Q: What surface of the target does the binder cover?

A: It covers several strands and loops of a DUF3221 domain-containing protein from Paenibacillaceae, including a loop that mixes acidic and hydrophobic side chains.

Q: Here is the target sequence: MYRFLVILILVILLSSCNKTNGEEFTISGKVTAIDAKNHYVYVDNQGPIKYKDYNELEIGQRVTFVLYSKSKDDLWDPKLIKIKSFKSP

The starting antibody Fv is: VH: EVQLVESGGGLVQPGGSLRLSCEASEITLSDYGMNWVRQAPGKGLEWVSIILKSGKTYYADSVKGRFTISRDNSKNTMYLQMNSLRAEDTAVYYCARLNKFNIIDFWGQGTLVTVSS VL: QSVLTQPPSVSAAPGQKVTISCSGSSSNDDDPLVSWYQQLPGTAPKLLIYDNSFRASGIPDRFSGSKSGTSATLGITGLQTGDEADYYCGTMLPSEKRYVFGGGTKLTVL

Backbone model:
């Protein structure tokens, strides 16, 4: 019983952590670079965007990413920018 | 396409004041860190000031206390108020966008400020 | 304060290769990402390279960037007379809330 309560609390905390308390930003444009080693995608010279399906994208493909940052600072740390959603026309 | 257009440059005497403007199109200025960068004749680029998304402002030591960066979100326009101008402030002044990944990716064409007696 | 150091000038013949270095002193920021800018005579700077090594859209692949430690390098191969320009490295220093440029390098194509 105690272990199930701890697991449920952790799941709730992880779900709450997935909700952005930070800022969202939408980037729409053409893929300008792909770094296959690091799984990075760049859209109109904007990145790095770490994207698990980087290998399904091509240079010149139009894409839309909704990004967010959990940073409390006015300046985003590029390492803390995460994907909320992805769309391809 | 994103465009940044500076204006308000001109000839001013030492000790005088001038206000520069940077009007943006195709972006909302208040979503980004926006910079002033200057270039004295025959010299390199010198970062001058930034206004962050929050409205917080930061300055190069060479201009602190004399220059004030600001923006008017209703006009999508950034300003640089320059007071107590000196000969060494003579430069082309560029506005420049800092994107969300800390890259200066768009520049205006610049406006010339000449400080001369 | 953090400083980016570039050679004041470089030159080479058309078709040759040059490299331009950008050396930084250590600061509070860890492993800053370097951008490179081209400024053609009488024009505003434009972004060439970002994130140390990625070309901006429309920049030909004869321009390349790399970084090792605190030293960044811009490489230009197949030099053309239209490459004569001033080249600047730059980086954002988030801990210092400022952007810094190198002193610039004048490229002459002889």
């Amino acid at each position: 019983m105690y272990r199930f309560l701890v697991i449920l609390i952790l799941v709730i905390l992880l779900s709450s952590c997935n909700k952005t308390n930070g800022e969202e930003f939408t980037i729409s444009g053409k893929v300008t670079a792909i770094d296959a080693k690091n799984h990075y995608v760049y859209v109109d010279n904007q990145g790095p965007i770490k994207y698990k399906d980087y290998n399904e994208l091509e240079i010149g493909q139009r894409v839309t990413f909704v990004l967010y940052s959990k940073s409390k600072d006015d300046l985003w740390d590029p390492k803390l920018i995460k994907i909320k959603s992805f769309k391809s026309p | 396409e994103v465009q940044l257009v500076e204006s308000g440059g001109g000839l001013v005497q030492p000790g005088g004041s001038l206000r520069l403007s940077c009007e943006a199109s195709e972006i909302t200025l208040s979503d980004y860190g926006m910079n002033w960068v200057r270039q004295a004749p025959g010299k390199g680029l010198e970062w001058v000031s930034i206004i962050l998304k929050s409205g917080k402002t930061y300055y190069a030591d060479s201009v602190k206390g004399r220059f004030t960066i600001s923006r008017d979100n209703s006009k999508n326009t950034m300003y640089l108020q320059m007071n107590s101008l000196r000969a060494e402030d003579t430069a082309v002044y560029y506005c420049a966008r800092l994107n969300k990944f800390n890259i200066i990716d768009f520049w205006g064409q610049g406006t010339l400020v000449t400080v001369s007696s | 304060q953090s400083v980016l150091t570039q050679p004041p000038s470089v030159s080479a013949a058309p078709g040759q290769k040059v490299t331009i270095s950008c050396s930084g002193s250590s600061s509070n920021d860890d492993d800053p990402l370097v951008s490179w800018y081209q400024q053609l005579p009488g024009t505003a700077p434009k972004l060439l390279i970002y994130d140390n090594s990625f070309r901006a859209s429309g920049i030909p692949d004869r321009f390349s960037g790399s970084k090792s430690g605190t030293s960044a390098t811009l490489g230009i191969t197949g030099l053309q007379t239209g490459d004569e320009a001033d080249y600047y490295c730059g980086t954002m220093l988030p801990s210092e809330k400022r952007y810094v440029f190198g002193g610039g390098t004048k490229l002459t194509v002889l």

How are swaps judged?

A: Their consequences are deduced from how a model rates the predicted interface, so structures and outcomes alike are computed, not measured. Each candidate is compared with the parent sequence, the best so far. Numbering is sequential along each chain; binder residues carry VH or VL, and the rest belong to the target.

Q: VH N102 hydrogen-bonds to the W76 backbone, and VL A56 grazes N45. What about VH N102E with VL A56V?

A: Computed binding is essentially unchanged, so the parent sequence stays. The glutamate rests against W76 and P78, perhaps making up for the lost hydrogen bond.

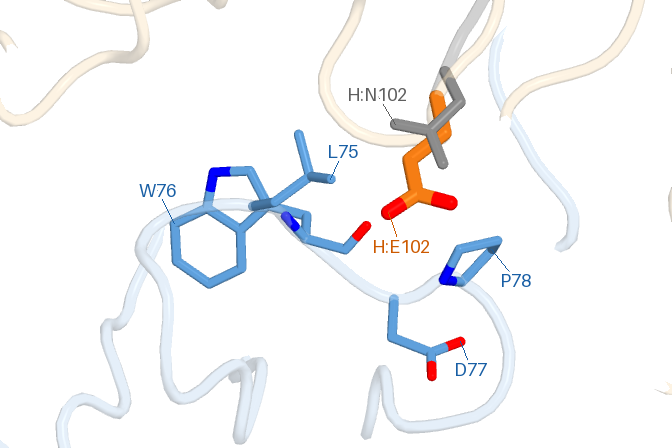
VH N102E is shown near W76 and P78, with the old side chain gray, the new one orange and target residues blue. Dashes in these pictures mark polar contacts in a single prediction; the description keeps to bonds found in a majority of the models.

Q: VH Y32 touches F25, VH K53 pairs with E23, and VH F101 nestles among I27, Q46, G47, P48, I49 and I81. What do VH Y32L, K53H and F101Y do?

A: The candidate ranks far lower and has no reliable docking arrangement. Lost charge pairing or a hydroxyl in largely nonpolar surroundings could contribute.

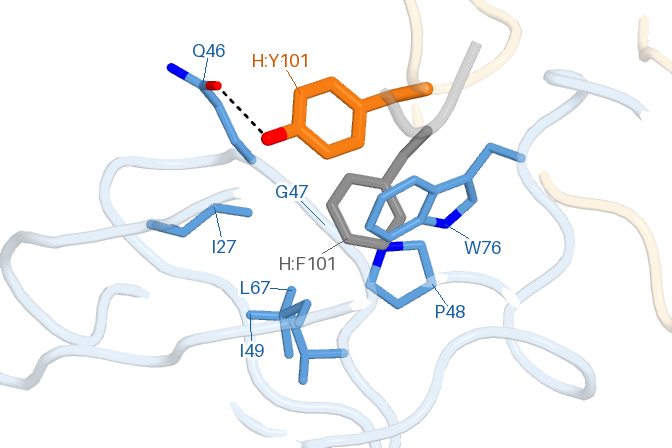
VH F101Y is shown with target I27, P48 and I49.

Q: VL Y50 lies against Y42 and N45. How about VL Y50Q with VH F101I?

A: This pair is predicted to bind much more weakly. Its placement is uncertain, but removing two aromatic rings plausibly costs broad packing surfaces.

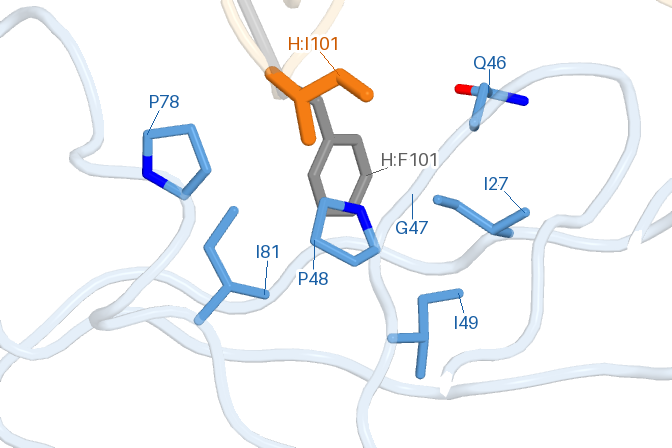
VH F101I is overlaid on the parent pose near target I27, P48 and I81.

Q: VH L52 contacts D74 and L75. What happens with VH L52I and F101H?

A: The calculation strongly disfavors them and leaves the contacts unresolved. Histidine may be too polar for the phenylalanine's site, though neither swap is isolated.

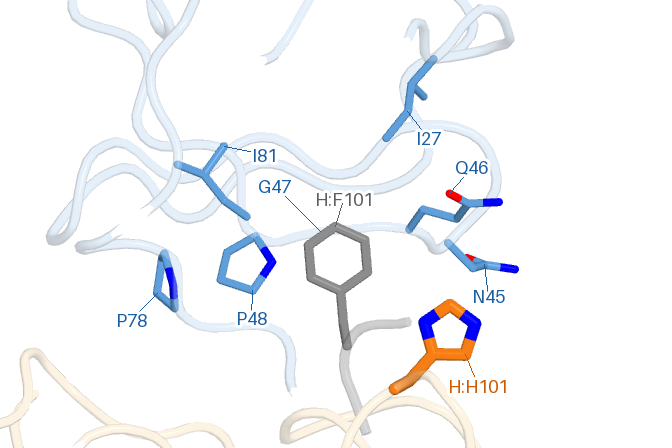
VH F101H appears among target I27, P48 and I81.

Q: VL D30 has no stable contact, while VL F54 covers A33, D35 and Y42. What of VL D30E with F54L?

A: Computed binding goes up sharply, and this becomes the parent sequence. The leucine touches only Y42, and the glutamate has no consistent partner. VH F101 gains P78 and VL S57 gains T32, while VL D51 loses its hydrogen bond to Y42. The interface may settle differently, but these contacts hardly explain so large a gain.

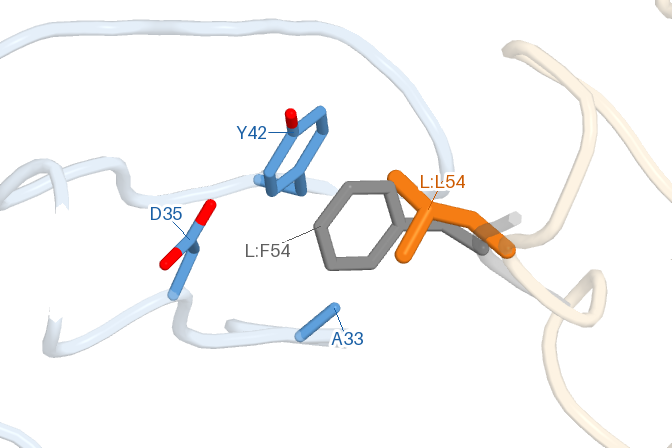
VL F54L is shown beside target A33, D35 and Y42.

Q: VH K53 is the E23 partner, VH N99 skims N45 and Q46, and VH K100 lies against F25 and W76. How do VH K53T, N99Q and K100P fare?

A: The candidate is expected to be a much weaker binder, with no dependable pose. Proline could distort the CDR-H3 loop, and losing two lysines may suit this acidic surface poorly.

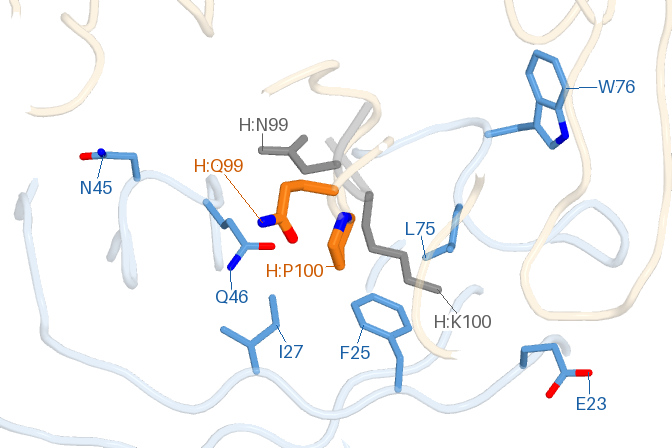
VH K100P and N99Q appear with target F25, N45, Q46 and W76.

Q: VH D105 brushes Q46, and VL D51 now only grazes Y42, G47 and P48. What about VH D105S with VL D51R?

A: Computed binding falls steeply. With no trustworthy pose the cause is unclear, although arginine may be too bulky there.

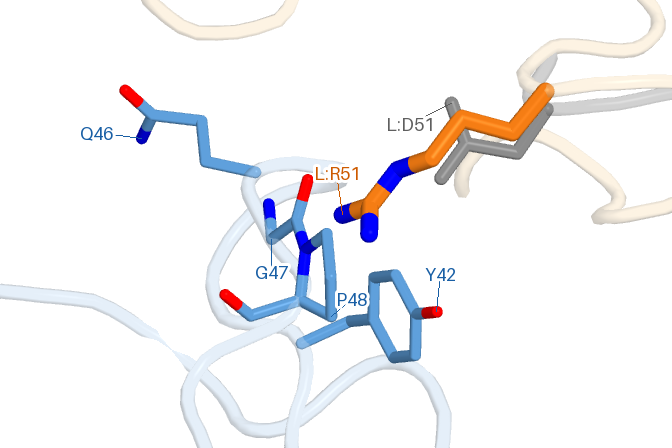
VL D51R is overlaid on the parent pose near target Y42, G47 and P48.

Q: And VH D105E beside Q46, with VL Y50W at the Y42 and N45 contact?

A: Despite conserving charge and aromatic character, the pair ranks far lower. The model cannot place it reliably; both side chains grow, so space may be limiting.

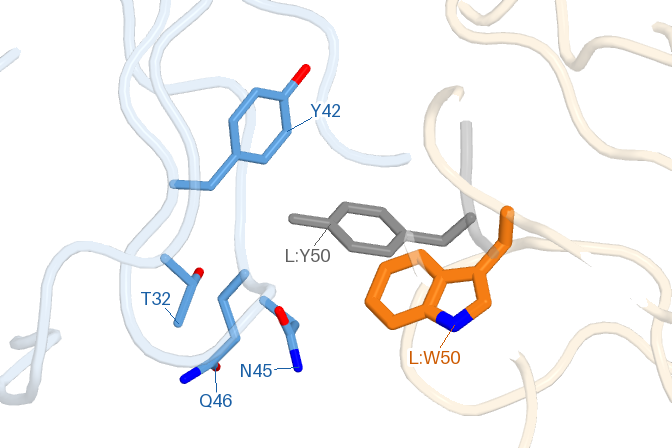
VL Y50W is shown with target Y42 and N45.

Q: VH L98 lightly touches L75. Suppose VH L98F joins VH L52R, at D74 and L75, and VL D51N, near Y42?

A: Much weaker binding is predicted. The arginine forms salt bridges with D73 and D74, the asparagine bonds to the G47 backbone, and the phenylalanine finds no lasting contact. Hydrogen bonds from VH S54 to D74 and VH N102 to W76 disappear, so the new charge pairs may come at the expense of the existing fit.

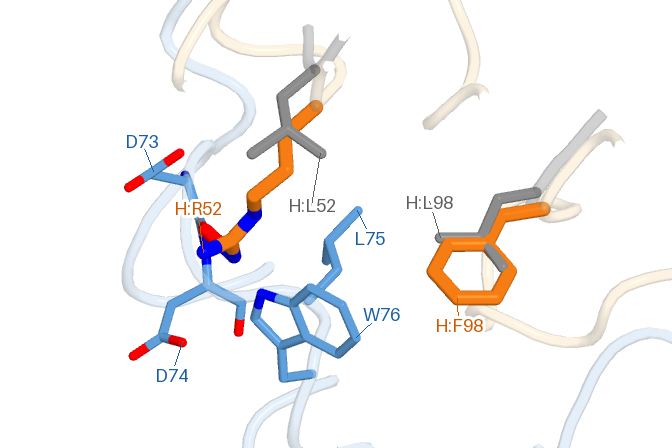
VH L52R and L98F appear beside target D73, D74, L75 and W76.

Q: VH K56 just reaches D74, VH K100 meets F25 and W76, and VL P94 grazes L75. What do VH K56N, VH K100R and VL P94I give?

A: This candidate is predicted to bind more tightly and becomes the parent sequence. The asparagine hydrogen-bonds to D74, the arginine keeps both aromatic neighbors, and the isoleucine presses against L75. A closer fit around that target loop is a likely reason, though no single swap can take the credit.

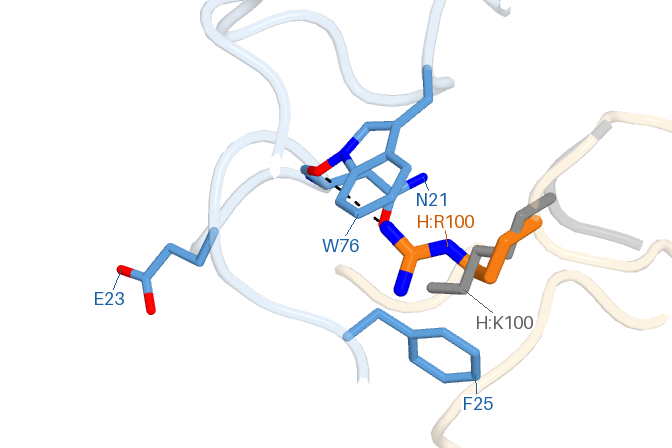
VH K100R is shown near target E23, F25 and W76.

Q: VH I103 lacks a regular target contact, and VL L54 touches Y42. What about VH I103V with the reversal VL L54F?

A: It ranks about level and is not kept. The phenylalanine regains A33 and D35 without a net benefit, suggesting that either hydrophobic side chain can serve here.

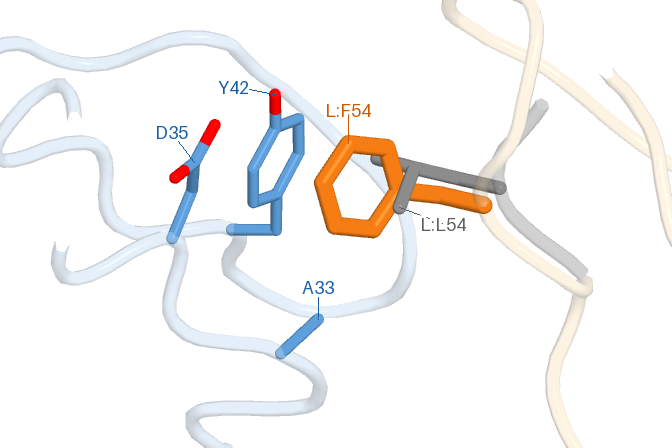
VL L54F appears with target A33, D35 and Y42.

Q: VH F101 now also reaches L67 in its patch, and VL R55 skims N45. How do VH F101M and VL R55A compare?

A: They are heavily disfavored by the calculation, and no clear pose emerges. Flexible methionine may be a poor substitute for a flat ring, though losing the arginine could also matter.

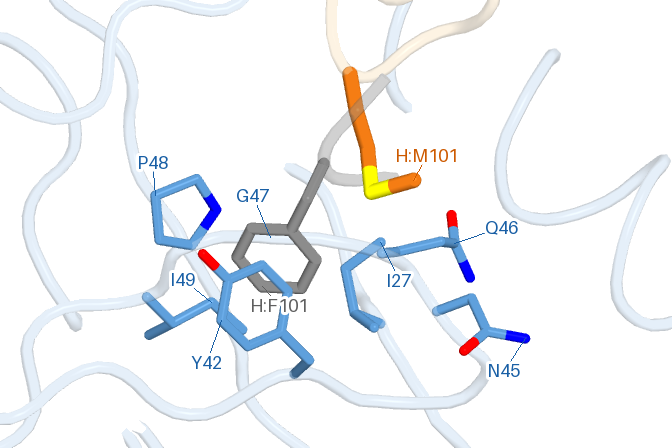
VH F101M is shown among target I27, P48 and I49.

Q: VL Y50 rests on Y42 and N45, while VL S57 bonds to N45 through both backbone and side chain. What follows from VL Y50G and S57G?

A: Computed binding goes down a long way. VL G57 keeps the backbone bond, but VL G50 makes no stable contact. Lost packing, the missing serine hydroxyl and added flexibility are all plausible costs.

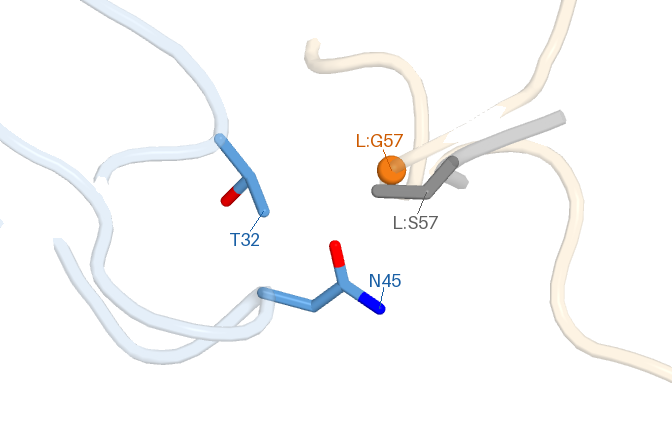
VL S57G appears beside target T32 and N45.

Q: VH S54 hydrogen-bonds to D74, and VH N102 to the W76 backbone. What about VH S54T with N102G?

A: A far weaker binder is expected. The threonine merely brushes K72 and the glycine W76. Backbone bonds to D74 appear elsewhere, but some packing against F25 and L75 is lost. Since glutamate is tolerated at VH 102, losing that position's hydrogen bond is probably not the whole explanation.

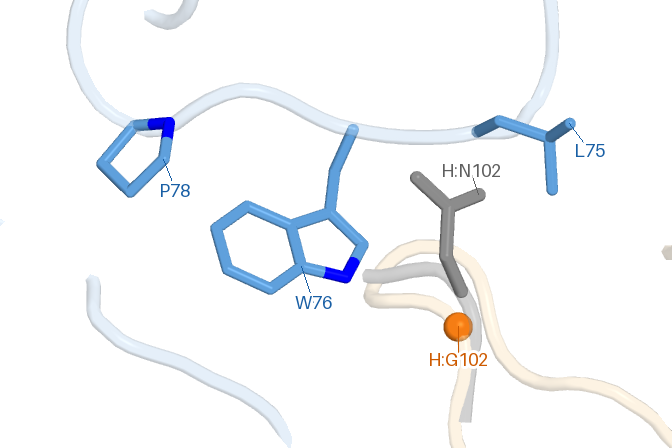
VH N102G is shown with target L75, W76 and P78.

Q: VL A56 grazes N45, and VL K97 pairs with D73 while touching L75. What do VL A56P and K97R do?

A: The calculation favors them, and both enter the parent sequence. The arginine keeps L75 and forms salt bridges with both D73 and D74, which its broad charged group may span more readily. The proline still only grazes N45 but could stiffen its own loop.

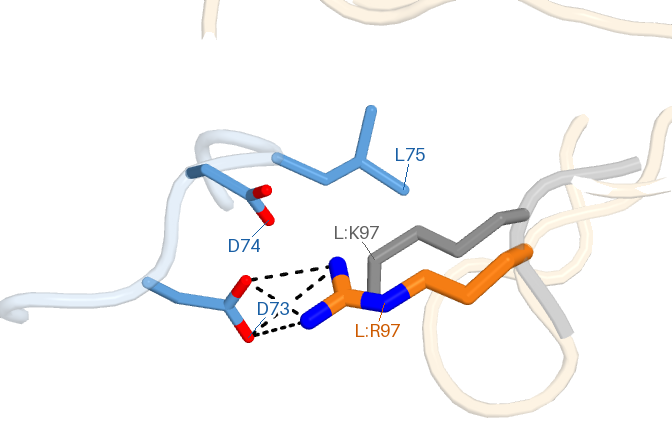
VL K97R appears beside target D73, D74 and L75.

Q: How about VH L52I, at D74 and L75, with the reversal VL P56A beside N45?

A: The candidate ranks lower. Both positions keep their partners, but VH S54 loses D74 and VL D51 loses packing against Y42. Isoleucine's different branching or the loss of proline's rigidity might displace these neighbors.

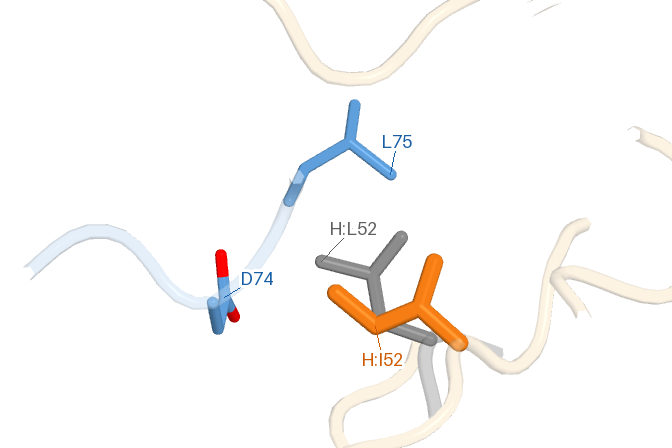
VH L52I is shown against target D74 and L75.

Q: VH S54 bonds to D74, VL D31 has no steady partner, and VL P56 skims N45. What about VH S54P with VL D31N and P56D?

A: Predicted binding drops substantially. The new proline touches D73 and D74 but cannot donate a hydrogen bond, and neither new VL residue holds a contact. VH N56 also loses its bond to D74, so a disrupted polar network may contribute.

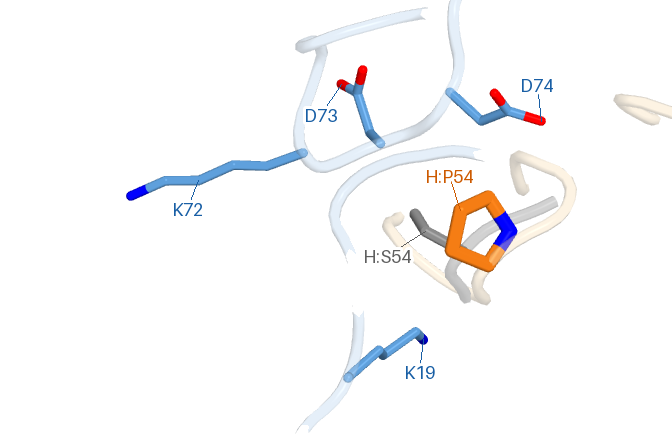
VH S54P appears near target D73 and D74, with the old binder overlaid on the new pose.

Q: Which design ranks highest overall?

A: The one carrying VH K56N and K100R with VL D30E, F54L, A56P, P94I and K97R. It is predicted to bind far more tightly than the start, with a confidently modelled interface in which VL E30 now touches K79.

Its sequence is: VH: EVQLVESGGGLVQPGGSLRLSCEASEITLSDYGMNWVRQAPGKGLEWVSIILKSGNTYYADSVKGRFTISRDNSKNTMYLQMNSLRAEDTAVYYCARLNRFNIIDFWGQGTLVTVSS VL: QSVLTQPPSVSAAPGQKVTISCSGSSSNDEDPLVSWYQQLPGTAPKLLIYDNSLRPSGIPDRFSGSKSGTSATLGITGLQTGDEADYYCGTMLISERRYVFGGGTKLTVL

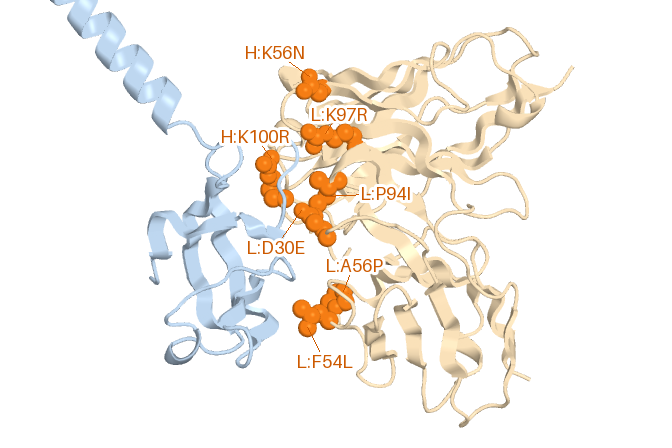
The whole complex shows the target in pale blue, the binder in pale orange and side chains changed from the start as orange spheres.

Q: What does this target want from a binder?

A: The predictions favor phenylalanine at VH 101 against Q46 through I49 and I81, and tyrosine at VL 50 against Y42 and N45. Every candidate replacing either ranks far lower, though always with other swaps present. Nearby, VL S57 hydrogen-bonds to N45, and VL 54 accepts leucine or phenylalanine.

Around D73, D74 and L75, they favor small hydrogen-bond donors at VH S54 and N56, positive charge at VL R97, and hydrophobic packing from VH L52, VL M92 and VL I94. Long basic side chains suit VH 53, beside E23, and VH 100, across F25 and W76.

They argue against combinations that resize the two aromatic anchors, put glycine or proline at established contacts, or add salt bridges while disturbing the hydrogen bonds to D74.